The starting design was a helical minibinder of 63 residues, set against the strands and loops of a bacterial PD(D/E)XK endonuclease domain-containing protein.

Target sequence: MVTNPSRPRSQITGNAGLYYAAWQLSRRGWHVMPTVRNARGSDLIVVNEDETMFLGIQSKALSKRSAIGLGLSLNSLRSDWWIVTVSANADAPVCYVLSLDEVREIACRDKGGQQQYWLEPRDYEQAQFRDAWHRIGSSALDGT

Starting design: RLSKAEGFAEYLLRIAEEVGDEEYEEVAKEMLRRAKRGDPPSMEEGQELVQKIWERAEEKAAQ

Folding the sequences together gives this model.
């Protein structure tokens, strides 16, 4: 049990989603290297079987369906692939797999306030992204 | 086909370029040169550079 009231549920949810994504990637043949930093960088670095392709993975875990804050600049987003895990604490979480370009493309901006960018459920819950683990690595081969 | 060390150095260069940090771009380029000449950096050296690049990205985002 974590006694710090500002962190415990979000950290548990974040870890649940992160470990679930790592498990899904590992079972599909990726070598998975978790990072130890909580900066804007990738949460995982994954390496293909031949160890010639490295990709950064961003993990965003949600206990329930909700929007994801992206901050003030889409250019500051990092990682090659984003994994959005919904119902991360449940027996059967759902993951949405998006490239960084797709995250930037579907992001929407607030009309007021801080004018942050957001990833809305109606935009990330597309069939093409749902559990689309097979897509990871495709943009690295494209090179654009 | 790139070797493992060349692949990692290419990744390091790519993320340094994404951050726009000339210091770490040059470090990554040297790591790539080392890998190509048979003197590759260790995985630990590479992981340390990853962390430094992301720390620099966080510093730039806070400005």
């Amino acid at each position: 049990m974590v006694t710090n009231p500002s962190r415990p549920r979000s950290q548990i949810t974040g870890n649940a989603g992160l470990y679930y994504a790592a498990w899904q990637l590992s079972r599909r043949g990726w070598h998975v290297m978790p990072t130890v930093r909580n900066a804007r960088g990738s949460d995982l670095i994954v390496v293909n079987e031949d160890e010639t392709m490295f990709l950064g993975i961003q993990s965003k875990a949600l206990s329930k369906r909700s929007a994801i804050g992206l901050g003030l600049s889409l250019n500051s987003l990092r990682s090659d692939w984003w994994i959005v895990t919904v119902s991360a604490n449940a027996d059967a979480p759902v993951c949405y797999v998006l490239s960084l370009d797709e995250v930037r493309e579907i992001a929407c901006r607030d009309k007021g306030g801080q004018q942050q960018y957001w990833l809305e459920p109606r935009d990330y819950e597309q069939a093409q992204f749902r559990d689309a683990w097979h897509r990871i690595g495709s943009s690295a081969l494209d090179g654009t | 086909r790139l070797s493992k060390a060349e692949g990692f150095a290419e990744y390091l260069l790519r993320i340094a370029e994404e951050v726009g940090d000339e210091e770490y771009e040059e470090v990554a380029k040297e790591m790539l040169r080392r890998a190509k000449r048979g003197d590759p950096p260790s995985m630990e050296e590479g992981q340390e550079l990853v962390q430094k690049i992301w720390e620099r990205a966080e510093e730039k985002a806070a400005q």

On the binder's first helix, Phe8 and Tyr11 lay against target Phe54, while Lys4 and Arg14 formed salt bridges with target Glu51 and Asp80. On its third helix, Val50 met target Ile45, Trp54 met Gly41 and Arg78, and Glu58 paired with Arg40. All structures and effects on binding described here were computed predictions, not measurements.

## Design 1: position 7

Asparagine went in place of binder Gly7, which had only grazed target Thr52 and Phe54. In summary, the edit was a large predicted improvement, and this design became the running best. Asn7 rested against both residues and hydrogen-bonded to the backbone of target Glu51, probably anchoring the helix where glycine offered little.

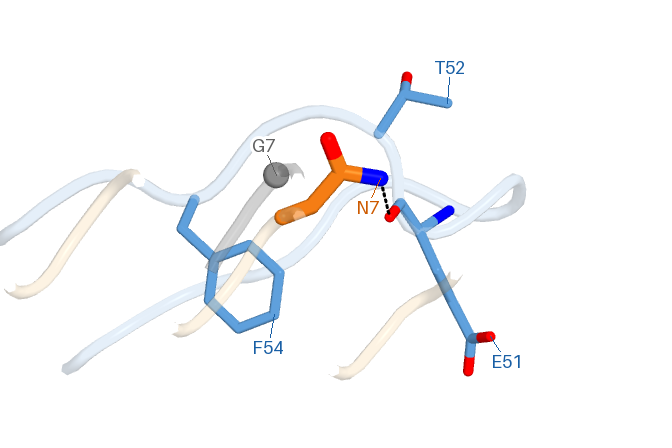
Asparagine (orange) in place of Gly7 (gray), with target Glu51, Thr52 and Phe54 (blue). Dashes in these pictures mark polar contacts in a single prediction; the description keeps to bonds found in a majority of the models.

## Design 2: position 54

Glutamine went in place of binder Trp54, which in the running best touched target Thr35, Ala39, Gly41, Ser42 and Ile45. The target was predicted to find this binder a tighter partner, and the edit was kept. Gln54 touched Gly41 and hydrogen-bonded to the Ser42 backbone, suggesting that a well-placed polar group suited this loop better than bulk.

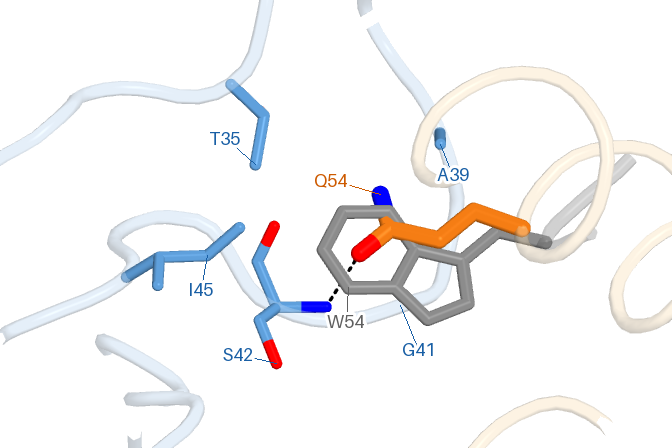
Glutamine in place of Trp54, with target Thr35, Ala39, Gly41, Ser42 and Ile45.

## Design 3: position 18

Isoleucine went in place of binder Glu18, which sat near the like charge of target Asp80. The edit was strongly unfavorable for predicted binding and was dropped. Ile18 made no lasting target contact. Removing a repulsion might have helped, so the contacts did not explain the loss.

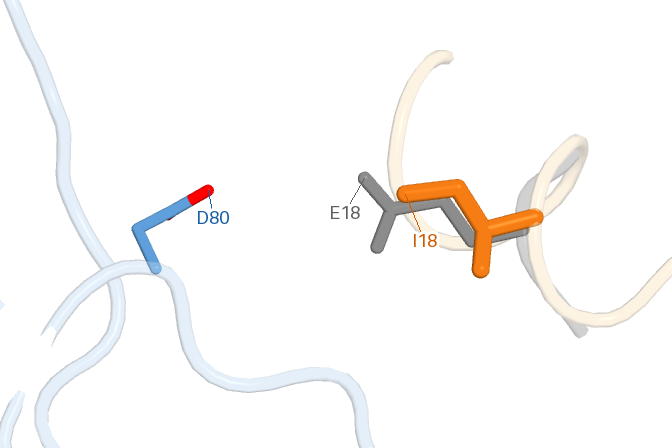
Isoleucine in place of Glu18, with target Asp80.

## Design 4: position 46

This design had leucine in place of binder Gly46, a third-helix residue without a consistent target contact. The prediction amounted to a neutral change, and glycine stayed. Leu46 found no partner either, which may explain the indifference, although binder Met43 lost its contact with target Met33.

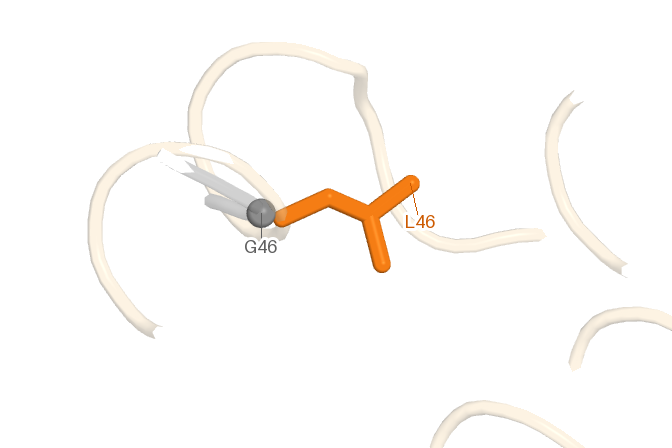
Leucine in place of Gly46, with no target residue near enough to show.

## Design 5: position 19

Isoleucine went in place of binder Val19, which brushed target Arg78. The target was expected to find this an essentially unchanged partner, so valine remained. Ile19 leaned more fully on Arg78, but extra nonpolar contact with this charged loop residue apparently added little.

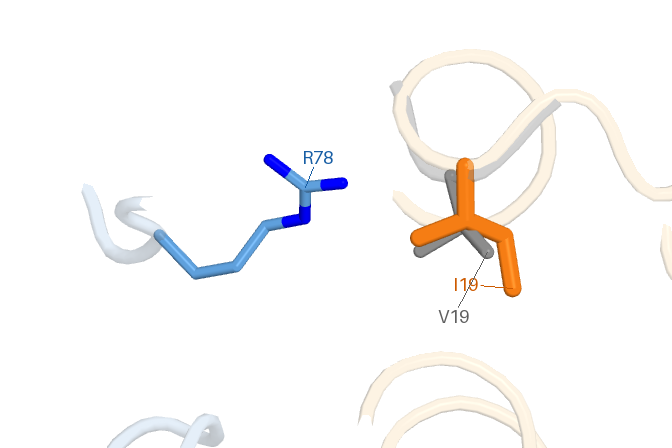
Isoleucine in place of Val19, with target Arg78.

## Design 6: position 7

Glutamate went in place of binder Asn7, which bonded to the backbone of target Glu51 and touched Thr52 and Phe54. The edit was highly unfavorable for modelled binding and was discarded. The variant could not be placed reliably on the target. Glutamate lacks asparagine's side-chain hydrogen-bond donor, and its charge may also have repelled Glu51.

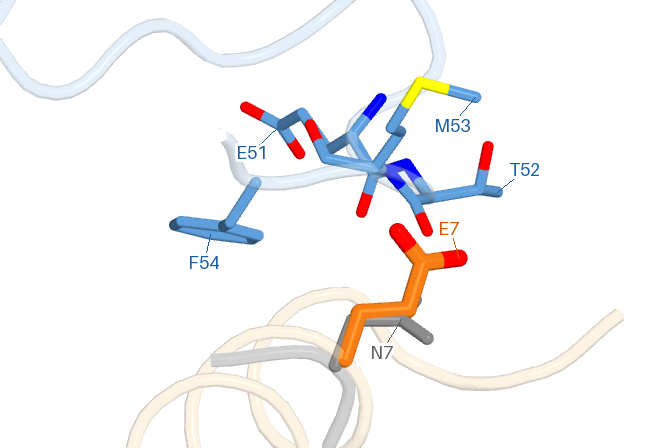
Glutamate in place of Asn7, laid onto the earlier design's pose, with target Glu51, Thr52, Met53 and Phe54.

## Design 7: position 58

Serine stood in place of binder Glu58, which lay against target Arg40. The computed result was a neutral change, and the running best stood. Ser58 hydrogen-bonded to the Arg40 backbone, perhaps trading one modest interaction for another.

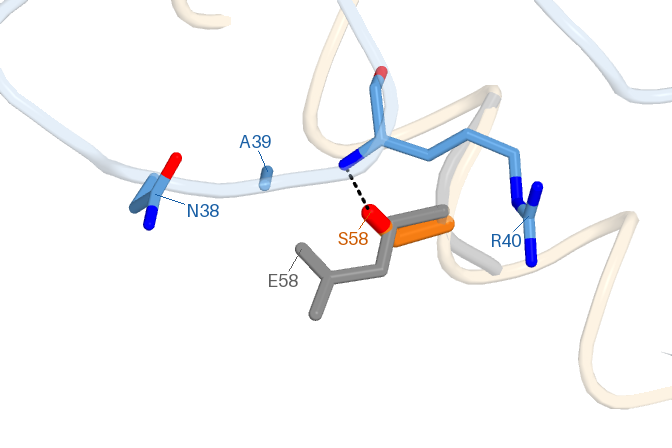
Serine in place of Glu58, with target Asn38, Ala39 and Arg40.

## Design 8: position 10

Leucine went in place of binder Glu10, which had no persistent contact with the target. With this edit the binder was predicted to be a tighter partner, and it became the running best. Leu10 did not engage the target either, but binder Lys4 gained contact with target Phe54. The benefit was probably indirect, perhaps through a steadier or better-seated first helix.

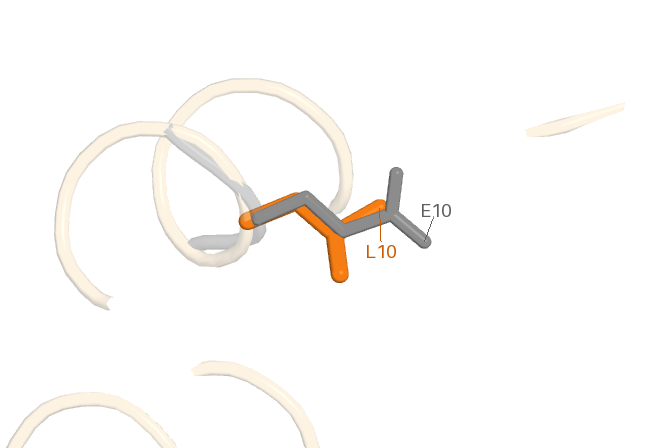
Leucine in place of Glu10, with no target residue near enough to show.

## Design 9: position 8

Glutamine went in place of binder Phe8, whose ring met target Phe54. The edit was predicted to be very unfavorable for binding and was dropped. No dependable arrangement of the complex emerged. A polar amide was probably a poor substitute for a hydrophobic ring beside the target's phenylalanine.

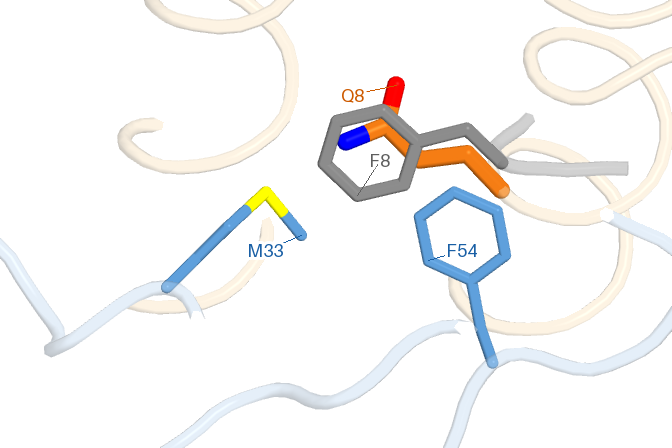
Glutamine in place of Phe8, with target Met33 and Phe54.

## Design 10: position 14

This design had histidine in place of binder Arg14, which bonded to the backbone of target Phe54 and paired with Asp80. The outcome was a large predicted setback, and arginine stayed. The binder's placement became uncertain. Histidine, shorter and mostly uncharged, probably could not sustain those interactions.

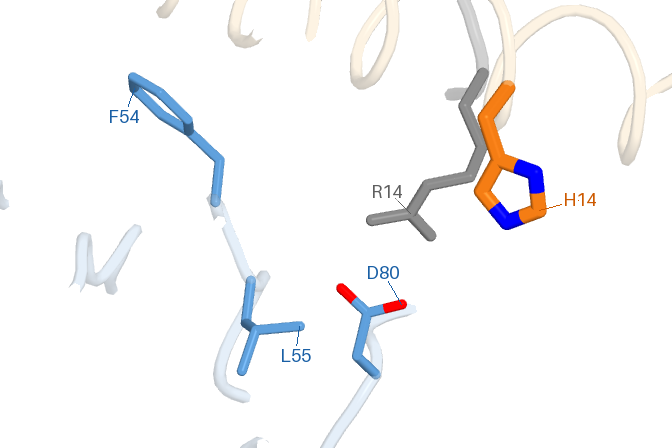
Histidine in place of Arg14, with target Phe54, Leu55 and Asp80.

## Design 11: position 54

Histidine went in place of binder Gln54, which touched target Gly41 and bonded to the Ser42 backbone. The target was predicted to find this a looser partner, so glutamine remained. His54 hydrogen-bonded to target Asp43 and lay against it and Arg78. These new contacts apparently did not repay the loss of the backbone bond.

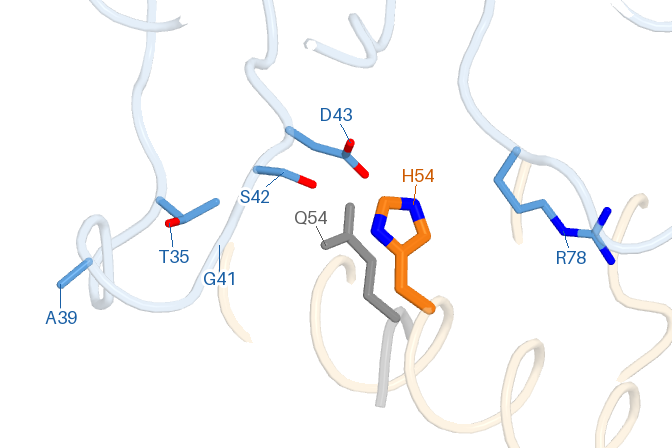
Histidine in place of Gln54, with target residues including Gly41, Ser42, Asp43 and Arg78.

## Design 12: position 14

Methionine went in place of binder Arg14, the partner of target Asp80 and the Phe54 backbone. The edit was strongly unfavorable for computed binding and was discarded. The prediction gave no trustworthy position for the binder. Methionine is long and flexible, so, taken with histidine, the result suggested that arginine's charge and hydrogen-bond donors mattered beyond reach alone.

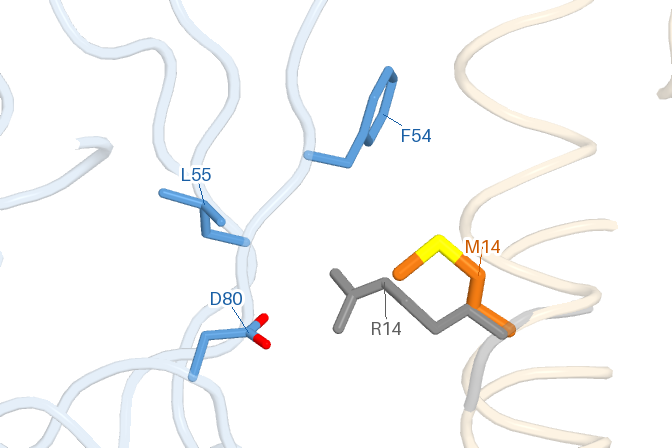
Methionine in place of Arg14, laid onto the earlier design's pose, with target Phe54, Leu55 and Asp80.

## Design 13: position 7

Leucine stood in place of binder Asn7, which met target Thr52, Phe54 and the Glu51 backbone. In sum, this was a major predicted setback, and asparagine stayed. Leu7 still touched Thr52 and Phe54 but made no hydrogen bond. Because the side chains are similar in size, that bond was the likely source of asparagine's advantage.

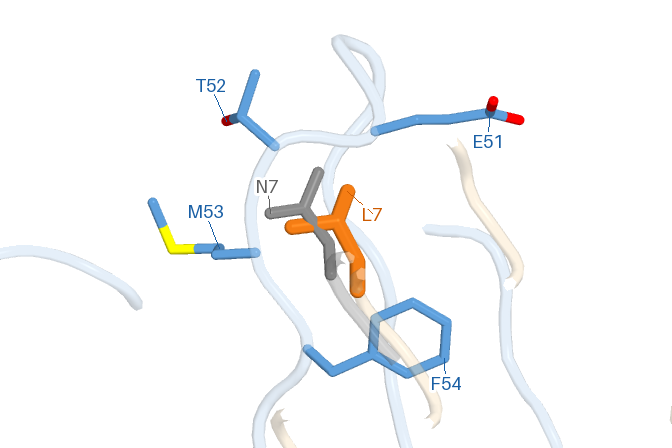
Leucine in place of Asn7, with target Glu51, Thr52, Met53 and Phe54.

## Design 14: position 11

Tryptophan went in place of binder Tyr11, which nestled against target Ile45, Phe54 and Leu55. The binder was modelled as a far looser partner, and the edit was dropped. Trp11 kept those contacts and added hydrogen bonds to target Asp80 and the Phe54 backbone. However, binder Arg14 lost its own bond to that backbone, and binder Glu18 no longer sat near Asp80. The larger ring may have gained its bonds by displacing a more valuable neighbor.

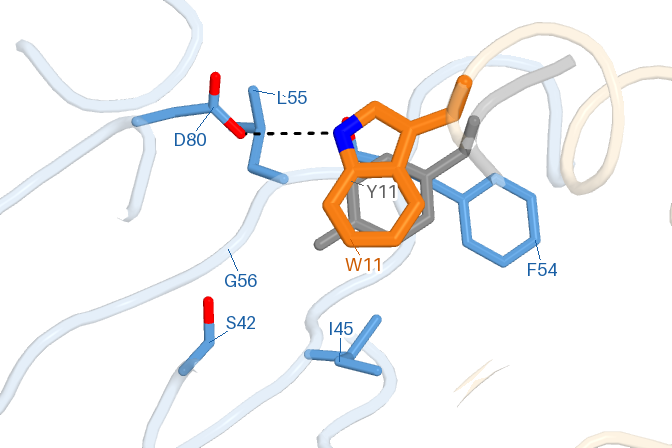
Tryptophan in place of Tyr11, with target residues including Ile45, Phe54, Leu55 and Asp80.

## Design 15: position 11

Lysine went in place of binder Tyr11, which covered target Ile45, Phe54 and Leu55. The edit was highly unfavorable for predicted binding, and tyrosine remained. The complex could not be modelled with confidence. This nonpolar patch probably accommodated a flexible, charged chain poorly.

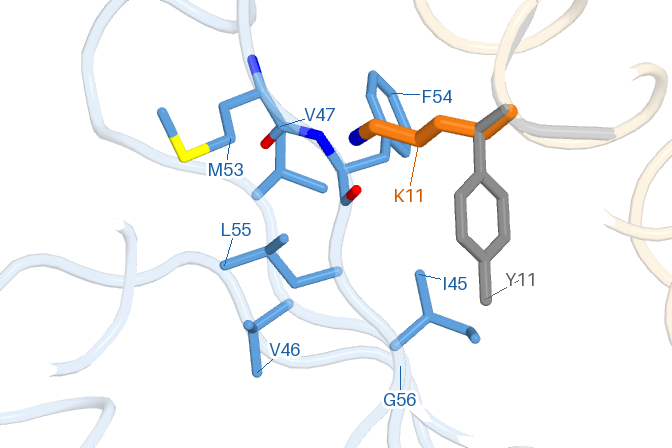
Lysine in place of Tyr11, laid onto the earlier design's pose, with target residues including Ile45, Phe54 and Leu55.

## Design 16: position 54

The original tryptophan returned in place of binder Gln54, which contacted target Gly41 and the Ser42 backbone. The computed verdict was a setback, and glutamine stayed. Trp54 lay against target Ala39, Gly41 and Arg78 without bonding to Ser42, again suggesting that the backbone bond outweighed broader contact.

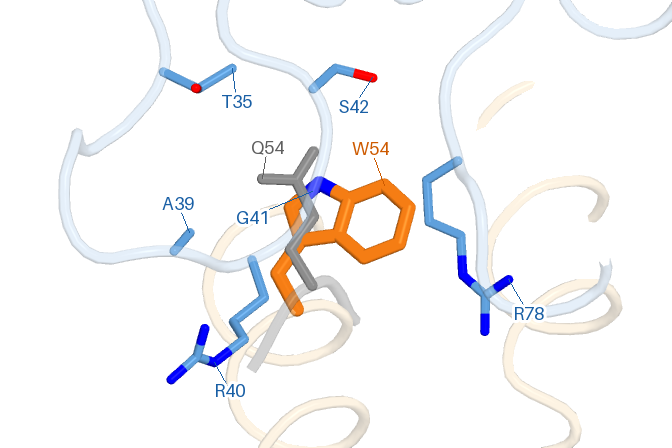
Tryptophan in place of Gln54, with target residues including Ala39, Gly41, Ser42 and Arg78.

## Design 17: position 7

Tyrosine went in place of binder Asn7, which sat against target Thr52 and Phe54 and bonded to the Glu51 backbone. The target was expected to find this a much looser partner, and the edit was discarded. No reliable binding geometry emerged. The ring was probably too large to reproduce asparagine's close hydrogen bond.

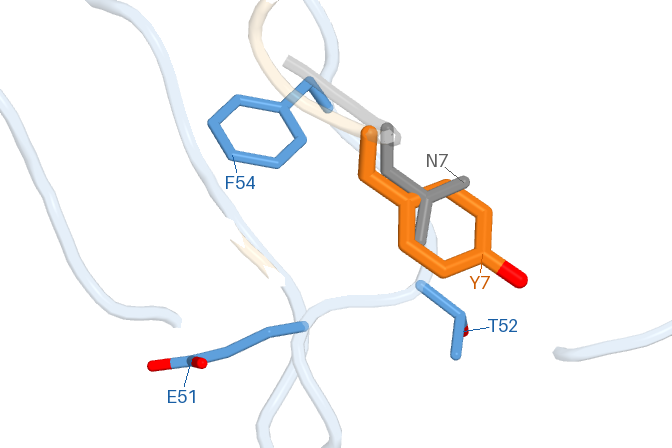
Tyrosine in place of Asn7, with target Glu51, Thr52 and Phe54.

## The resulting binder

The overall best was design 8, with asparagine in place of Gly7, leucine in place of Glu10 and glutamine in place of Trp54. Its interface was confidently modelled, and its predicted binding was far better than that of the start.

Final design: RLSKAENFALYLLRIAEEVGDEEYEEVAKEMLRRAKRGDPPSMEEGQELVQKIQERAEEKAAQ

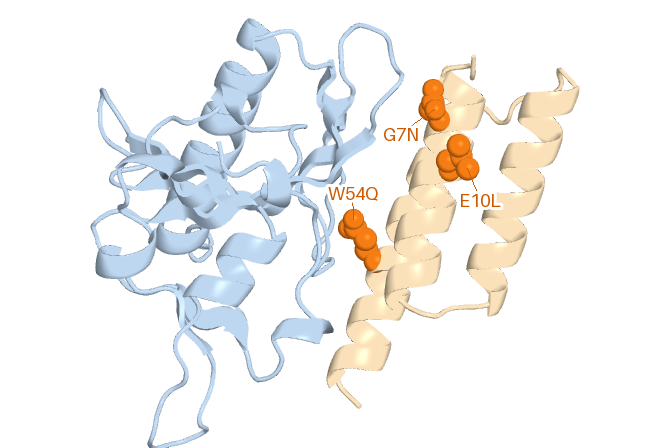
The final complex, with the target pale blue, the binder pale orange and the side chains that differ from the start as orange spheres.

The predictions favored a first helix fitted closely around target Phe54. On the binder, that meant a small amide at position 7 for the Glu51 backbone, phenylalanine at 8 and tyrosine at 11 for the nonpolar patch, and arginine at 14 to link the Phe54 backbone with Asp80. They also favored binder Leu10 and Glu18, for reasons that direct contacts did not reveal. On the third helix, glutamine at 54 best suited the target's Ser42 loop, while the edits tried at binder positions 19, 46 and 58 mattered little.

The changes to avoid, by these predictions, were replacing the aromatic rings at 8 and 11 with polar or charged chains, putting a larger ring at 7 or 11, and surrendering the backbone hydrogen bonds made from 7, 14 and 54, even in exchange for new contacts.